The target was a bacterial BRCT domain-containing protein, of which the sequence used may represent just one domain. The binder was a 120-residue nanobody (VHH), numbered sequentially along its chain rather than by an antibody scheme.

Target sequence: MAGKTFVLSGALESMGRQEATEKIEALGGKVSGSVSKKTDFLLSGEKSGSKYTKAQELGIAIIDEDAFLALVTGGGFDL

Starting nanobody: QVQLQESGGGLVQPGGSLRLSCAASGSLSNVLNEGWYRQTPGNQRELVATILNTGMIYYADSLKGRFTISRENAENTVYLQMNSLKPEDTAIYYCKYAGLGEDGYLRYYWGQGTQVTVSS

Predicted structure:
């Protein structure tokens, strides 16, 4: 997660935006307010709208809350 | 509007294999991710595996090497290949589909579940 840039969108079930930001920052990541080509992940809850659309247009990886929790607890992604 | 149909569950001996399928039908314009969860009585659902919109894949650490998730885009179907099954894998397996609904917002959809029982 170190050096990765996240954008938050929508409503998460288990935590608020501030808690998610703190978890990301504790692991060396960054949170940005807008989606750009520099964005590594969109953390998307339900009812995400324009940020979701932008992420799709730019090919940004979109993770839901469950994938985010797995990532921050030491799980990995395998492509 | 979107319906998920799981199949492939059943009774299997320890060490055996099953392949679960989750077919999505209905009208969603975009797929965000698809995944498999499992649940035993008295416990919360736990994430088993997921595929993201970019093709990135996550597996729960305890299941790495035994389970493989894959997707058939032409059929809107995601599979979970389960090998080397153990009695502790006994659970109801659910698929989850996250995608853009007709209203333009992210929606989550769940299947009804399929039972997997690993017992000698």
């Amino acid at each position: 997660m170190a050096g990765k840039t996240f954008v938050l969108s929508g409503a998460l079930e288990s935590m608020g935006r501030q808690e998610a930001t703190e978890k990301i920052e504790a692991l060396g990541g960054k949170v940005s307010g807008s989606v750009s080509k520099k964005t590594d992940f969109l953390l998307s809850g339900e009812k995400s709208g324009s940020k979701y659309t932008k992420a799709q247009e730019l090919g940004i990886a979109i993770i839901d809350e469950d994938a985010f929790l797995a990532l921050v607890t030491g799980g990995g992604f395998d492509l | 509007q979107v319906q998920l149909q799981e199949s492939g569950g059943g009774l299997v001996q320890p060490g055996g294999s099953l392949r679960l399928s989750c077919a999505a039908s209905g009208s969603l314009s975009n797929v965000l991710n698809e995944g498999w969860y499992r649940q035993t009585p008295g416990n919360q659902r736990e994430l088993v595996a997921t595929i993201l919109n970019t093709g990135m894949i996550y597996y729960a650490d305890s299941l790495k090497g035994r389970f493989t998730i894959s997707r058939e885009n032409a059929e809107n179907t995601v599979y979970l290949q389960m090998n080397s099954l153990k009695p502790e894998d006994t659970a109801i397996y659910y698929c989850k589909y996250a995608g853009l609904g007709e209203d333009g917002y992210l929606r989550y959809y769940w299947g009804q579940g399929t039972q997997v029982t690993v017992s000698s």

The site centered on the target stretch from Ile60 to Asp66, which runs from hydrophobic residues into acidic ones. The nanobody's CDR2 lay along this stretch and reached the target's Phe41 and its tail around Phe77 and Leu79. CDR1 met the target's Tyr52, Ile62 and Asp64. CDR3 touched the target loop from Gly45 to Lys47, and its Lys96 formed salt bridges with the target's Asp64 and Asp66. All structures and changes in binding described here were computed, not measured.

For L32V, the predicted binding outlook was neutral. In CDR1, the smaller valine rested against the target's Tyr52 and Ile62 just as leucine had, so either aliphatic side chain seemed able to cover this patch. The starting design remained the parent, the best design so far and the basis for the next variant.

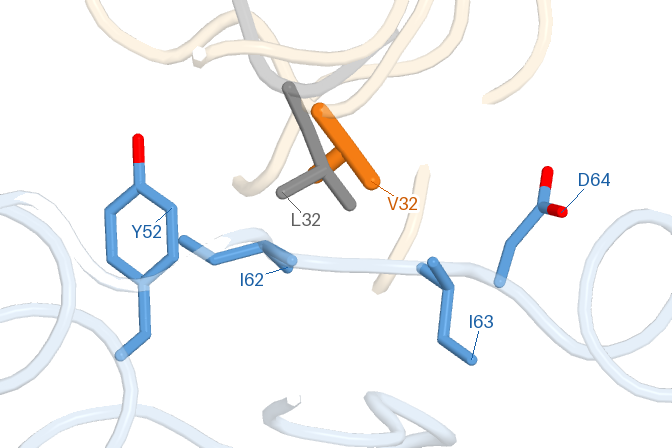
L32V near the target's Tyr52, Ile62, Ile63 and Asp64, with the old side chain gray, the new one orange and target residues blue. Here and below, any dashes link polar atoms that lie close in one sampled model; only those that persist from model to model count as bonds in the text.

The likely effect of Y105F was that binding became neither stronger nor weaker. This CDR3 ring lay against the target's Lys47 with or without its hydroxyl, which suggested that the ring supplied the contact. The parent was kept.

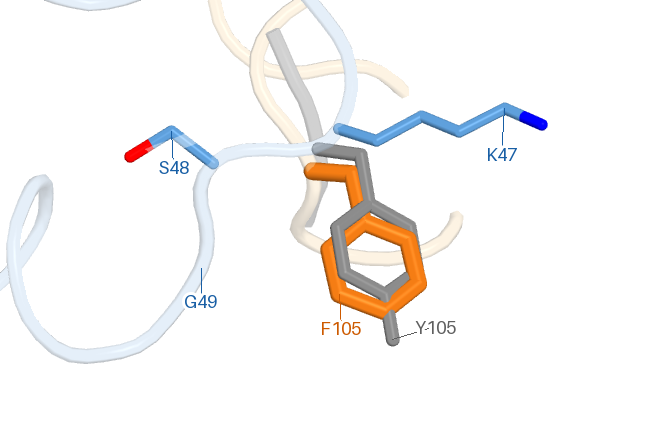
Y105F with the target's Lys47, Ser48 and Gly49.

G104F produced essentially unaltered binding in the prediction. The CDR3 glycine had only grazed the target's Ser48, whereas phenylalanine settled against Gly49. Backbone hydrogen bonds also appeared from the binder's Val31 to the target's Tyr52 and from its Leu106 to the target's Glu46. The added contacts brought no clear benefit, and the substitution was dropped.

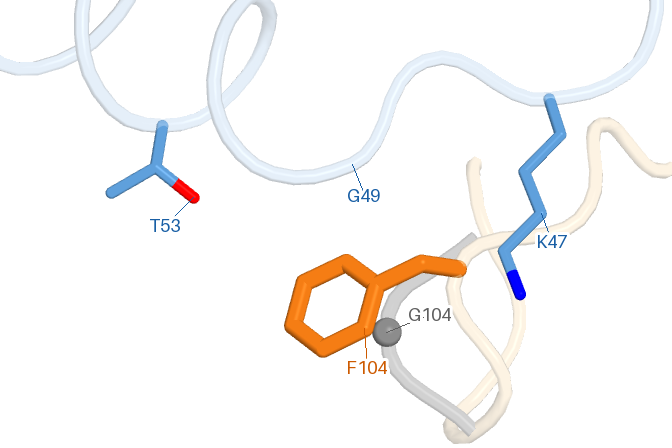
G104F with the target's Lys47, Gly49 and Thr53.

The complex with L32V/N33L/T54N/Y108R was predicted to be tighter than with the parent. In CDR3, Tyr108 had simply leaned on the target's Asp64, but arginine formed salt bridges with Glu13 and Asp66, a natural match for this acidic surface. In CDR1, Val32 added the target's Ile63 to its contacts, and Leu33 replaced asparagine's hydrogen bond to Asp64 with packing. In CDR2, Asn54 kept threonine's contact with the target's Ala61. The binder's Gly104 also gained a backbone hydrogen bond with the target's Ser48.

The salt bridges offered a plausible explanation, but no single substitution could be credited, and L32V alone had been neutral. All four were carried forward in the new parent.

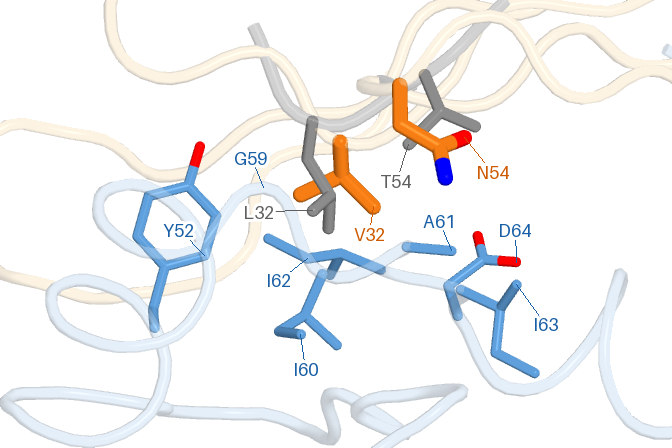
The L32V and T54N substitutions with the target's Tyr52 and the stretch from Gly59 to Asp64.

According to the prediction, Y105F on this new parent bound the target no differently. The binder's ring now touched both Glu46 and Lys47 of the target, and phenylalanine preserved those contacts. Tyr105 stayed.

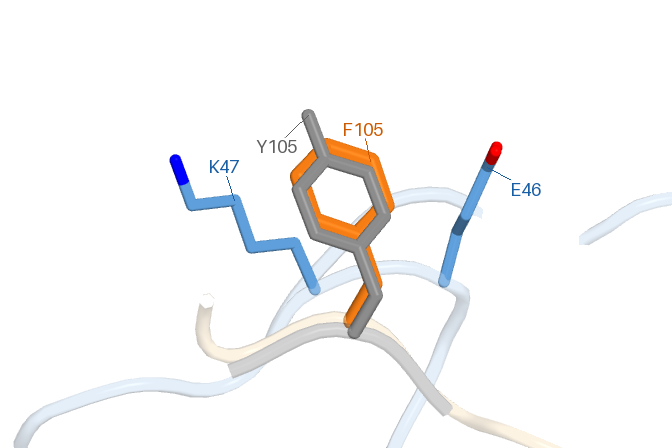
Y105F with the target's Glu46 and Lys47.

For Y58L, the predicted binding outlook was strongly positive. The CDR2 tyrosine had lain against the target's Ala70, Gly75 and Phe77, while leucine met Leu79 instead. The target's Phe77 gained new partners in the binder's framework residues Leu47 and Ala60, and the binder's Met56 reached the target's Ala61. Some CDR1 contacts with the target's Tyr52 and Ile63 were lost.

Removing the bulky ring may have let the target's hydrophobic tail settle against the framework, outweighing those losses. This variant became the parent.

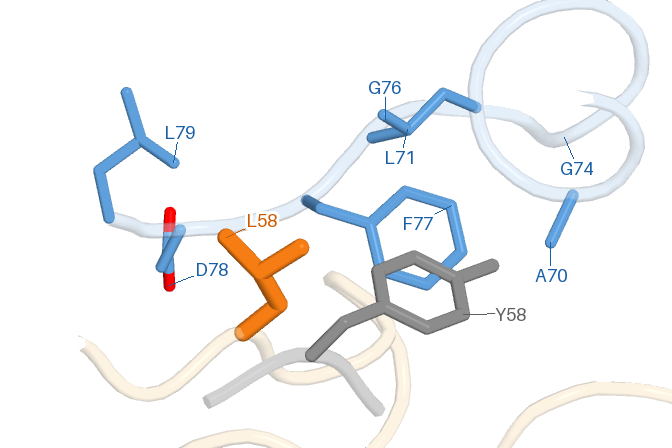
Y58L with the target's Ala70, Leu71, Gly74 and the tail from Gly76 to Leu79.

G99Q was expected to make binding neither stronger nor weaker. This CDR3 position had no persistent contact with the target as either glycine or glutamine, so the new amide apparently had nothing to engage. It was not retained.

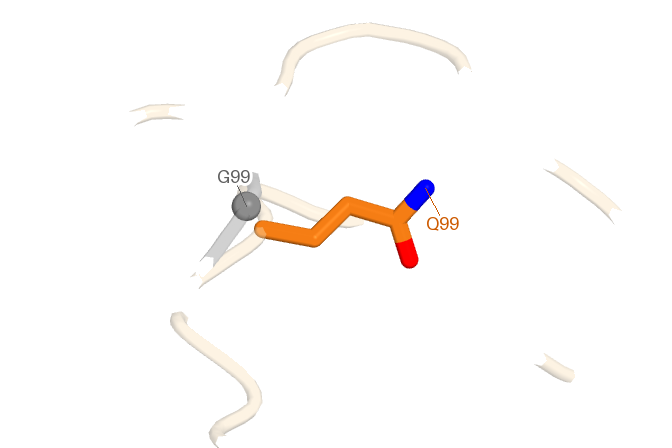
G99Q, with no target residue close enough to be drawn.

What L33Y/N54V/M56W/R108K produced in the prediction was much weaker binding. The binder's Tyr33 hydrogen-bonded to the target's Asp64 but gave up leucine's contact with Ile63. Val54 could not make the hydrogen bond that Asn54 had by now formed to the backbone of the target's Gly59. Trp56 kept methionine's contacts with the target's Phe41 and Ala61 and added Leu79. Lys108 held the salt bridge to the target's Asp66 but lost the one to Glu13, perhaps because its amine spans less than arginine's guanidinium.

The framework residues Ala60 and Asp61 also lost contacts with the target's tail. The blame could not be assigned to any one substitution, and the parent stood.

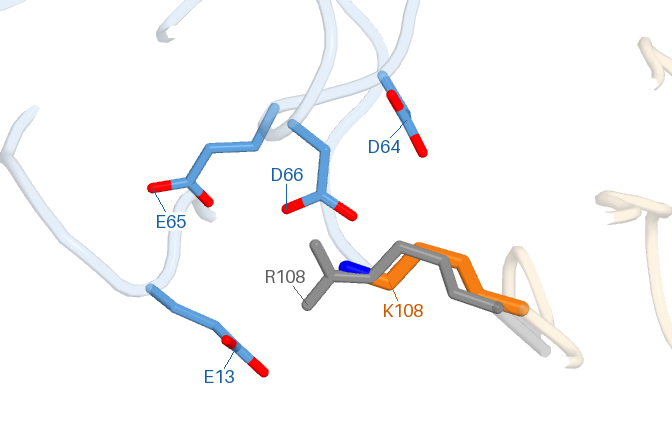
The R108K substitution with the target's Glu13, Asp64, Glu65 and Asp66.

The complex with L52A was likely looser than with the parent. Leu52 in CDR2 had reached the target's Ile63, whereas alanine touched only Ala61. New contacts from the binder's Met56 to the target's Leu79 and from its Leu106 to the target's Glu46 did not compensate. A methyl group was probably too short for this hydrophobic spot, and Leu52 was kept.

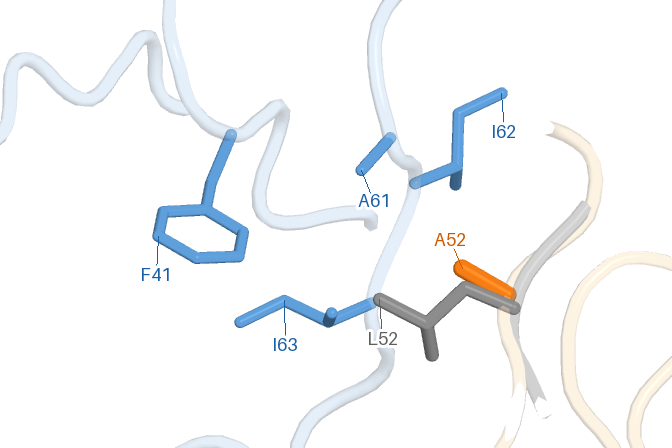
L52A with the target's Phe41, Ala61, Ile62 and Ile63.

The L106I variant was predicted to bind the target worse than the parent. Isoleucine kept this CDR3 position's backbone hydrogen bond with the target's Glu46 and added a contact with Ser44, while CDR1 regained contacts with the target's Tyr52. However, the binder's Leu100 lost its contact with the target's Ser48, Gly104 lost a hydrogen bond to that serine, and Arg108 no longer lay against the target's Asp64. Branching next to the backbone may have nudged CDR3 out of its fit. The substitution was discarded.

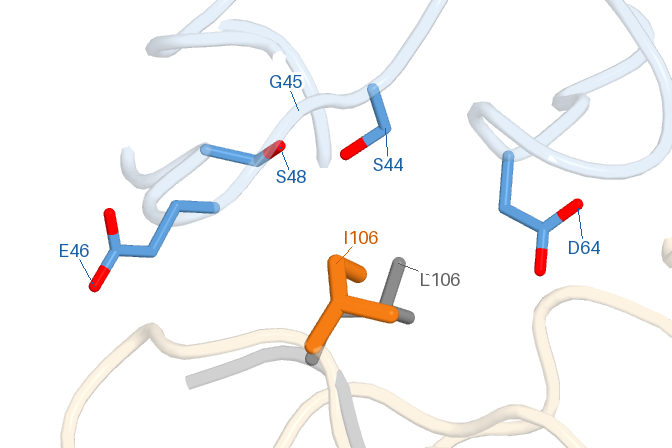
L106I with the target's Ser44, Gly45, Glu46, Ser48 and Asp64.

For M56R, the predicted binding outlook was positive. The CDR2 methionine had touched the target's Phe41 and Ala61. Arginine kept Phe41, exchanged Ala61 for Leu79 and hydrogen-bonded to the Leu79 backbone. Its long aliphatic stem could plausibly stand in for methionine while its tip secured the end of the target chain. The gain came despite a nearby like charge on the target's Lys4 and a lost contact between the binder's Lys64 and the target's Asp78. Arg56 was carried into the new parent.

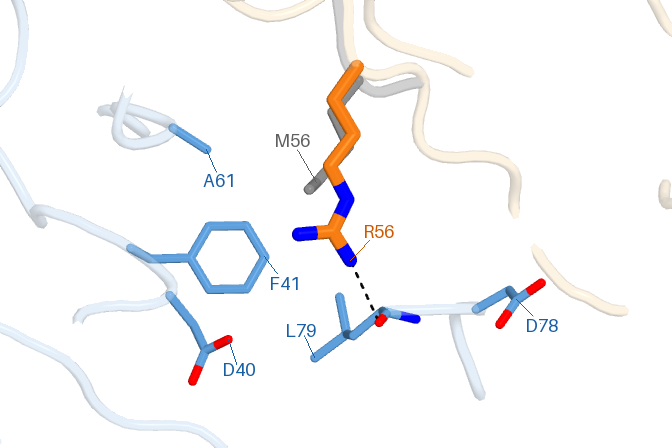
M56R with the target's Asp40, Phe41, Ala61, Asp78 and Leu79.

The likely effect of L33Y/N54L/G104I/R108T was that binding became much weaker. The variant could not be placed reliably on the target, so its contacts were unknown. In the parent, Leu33 had touched the target's Ile63 and Asp64, Asn54 had bonded to the Gly59 backbone, Gly104 had made backbone hydrogen bonds with Ser48, and Arg108 had paired with Glu13 and Asp66. Leu54 and Thr108 lacked the chemistry to repeat their predecessors' polar interactions, but the cause could not be isolated. The parent was unchanged.

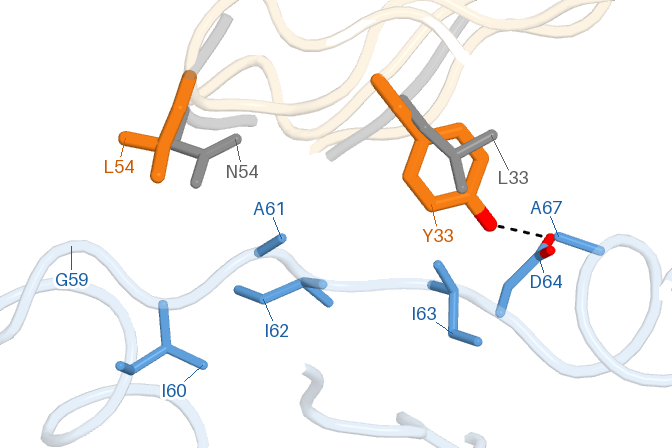
The L33Y and N54L substitutions with the target stretch from Gly59 to Asp64 and with Ala67.

L52I produced much weaker predicted binding. Like alanine before it, isoleucine at this CDR2 position touched the target's Ala61 instead of Ile63. The binder also lost the Arg56 hydrogen bond to the target's Leu79 and the contacts of Leu47 and Asn54 with the target's Ala70 and Ala61, respectively, although Leu58 and Tyr59 gained contacts with the tail. Since isoleucine matches leucine in size and is similarly hydrophobic, leucine's shape and reach appeared to be what mattered. Leu52 remained.

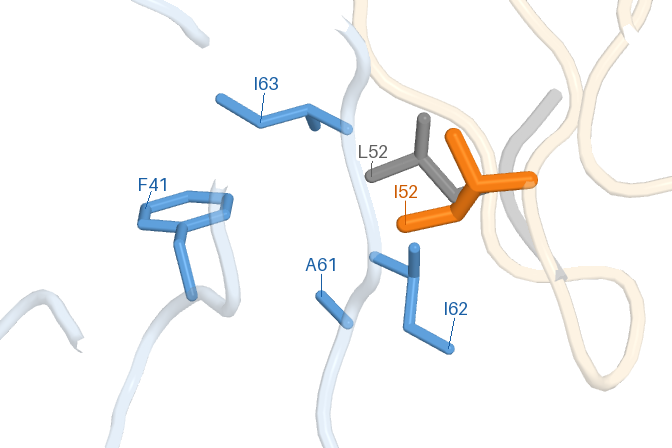
L52I with the target's Phe41, Ala61, Ile62 and Ile63.

The complex bearing L106P was likely far looser than with the parent. Proline touched the target's Ser48 and Tyr52, but the backbone hydrogen bond with Glu46 disappeared. Proline has no amide hydrogen to donate and restricts the backbone, and either property could have disturbed CDR3. Farther away, the binder's Leu33, Leu47 and Asn53 lost packing with the target's Asp64, Phe77 and Ile62, respectively, though other CDR2 residues gained contacts. Together with L106I, this suggested that the position needed both its hydrogen bond and a suitable shape. The parent was retained.

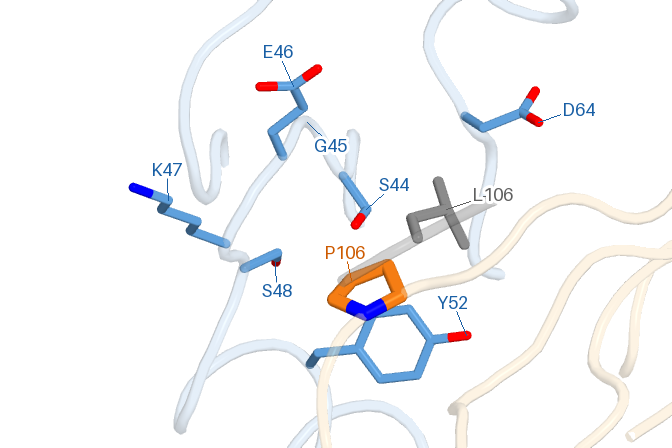
L106P with the target loop from Ser44 to Ser48 and with Tyr52 and Asp64.

According to the prediction, Y105F on the Arg56 parent bound the target about as well as that parent. The ring still lay against the target's Glu46 and Lys47, and a hydrogen bond from the binder's Asn53 to the target's Gln56 appeared without clear benefit. The hydroxyl again seemed dispensable, and the substitution was not adopted.

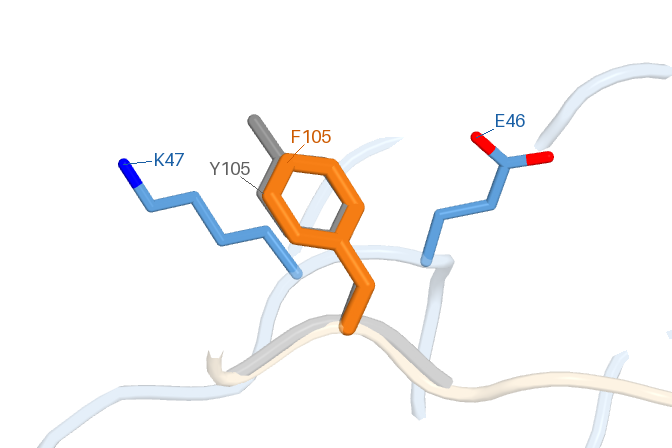
Y105F with the target's Glu46 and Lys47.

For L33D, the predicted binding outlook was strongly negative. The CDR1 leucine had rested on the target's Ile63 and Asp64. Aspartate lost that packing and placed a negative charge beside Asp64, where it was probably repelled. Neighboring CDR1 residues gained contacts with the target's Tyr52 and Ile63, but the binder's Arg56 let go of the target's Leu79, and its Ala60 lost the target's Phe77. Leu33 was kept.

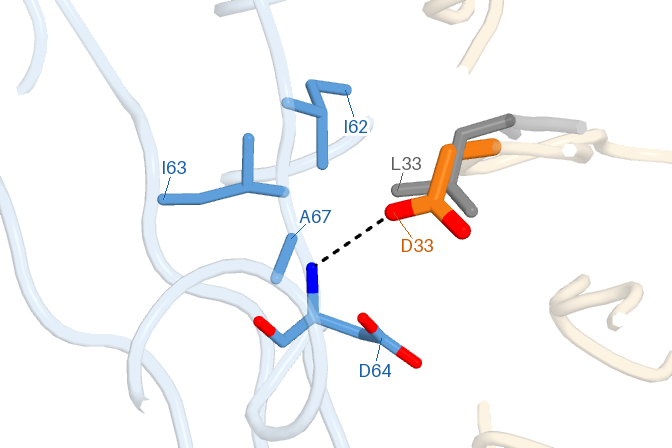
L33D with the target's Ile62, Ile63, Asp64 and Ala67.

The best design overall was the parent established by M56R, carrying L32V/N33L/T54N/M56R/Y58L/Y108R. It was predicted to bind far better than the starting nanobody, with moderate confidence in the modelled interface.

Final nanobody: QVQLQESGGGLVQPGGSLRLSCAASGSLSNVVLEGWYRQTPGNQRELVATILNNGRILYADSLKGRFTISRENAENTVYLQMNSLKPEDTAIYYCKYAGLGEDGYLRRYWGQGTQVTVSS

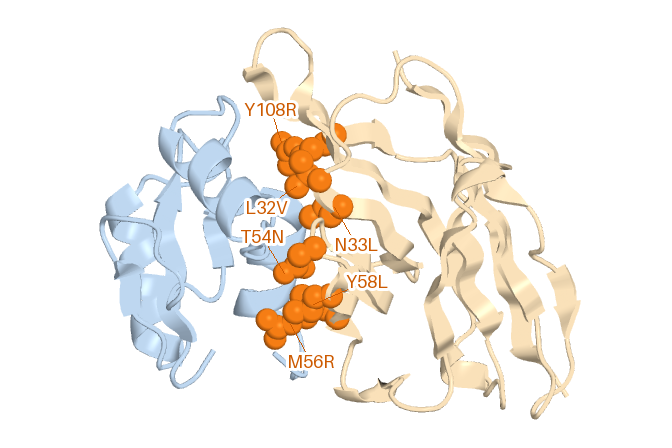
The whole final complex, with the target pale blue, the binder pale orange and the side chains that differ from the start as orange spheres.

The predictions favored a binder that covered the target's hydrophobic residues with well-fitted aliphatic side chains and met its acidic patch with positive charge. On the binder, leucines at 33 and 52 covered the target's Ile63, and Asn53 and Asn54 bonded to the target backbone between Gly59 and Ile62. Leucine was strongly preferred to tyrosine at 58, where it joined Arg56 at the target's Leu79 while the framework received Phe77. Lys96 and Arg108 together paired with the target's Glu13, Asp64 and Asp66, although the contributions of Arg108 and Asn54 were never isolated. Leu106 and Gly104 held the target's Glu46 and Ser48 through backbone hydrogen bonds.

Leucine or valine at binder position 32, tyrosine or phenylalanine at 105, and glycine or glutamine at 99 appeared interchangeable, and phenylalanine at 104 was tolerated in the starting design. The predictions argued against a negative charge at 33, a shortened or beta-branched side chain at 52, and isoleucine or proline at 106.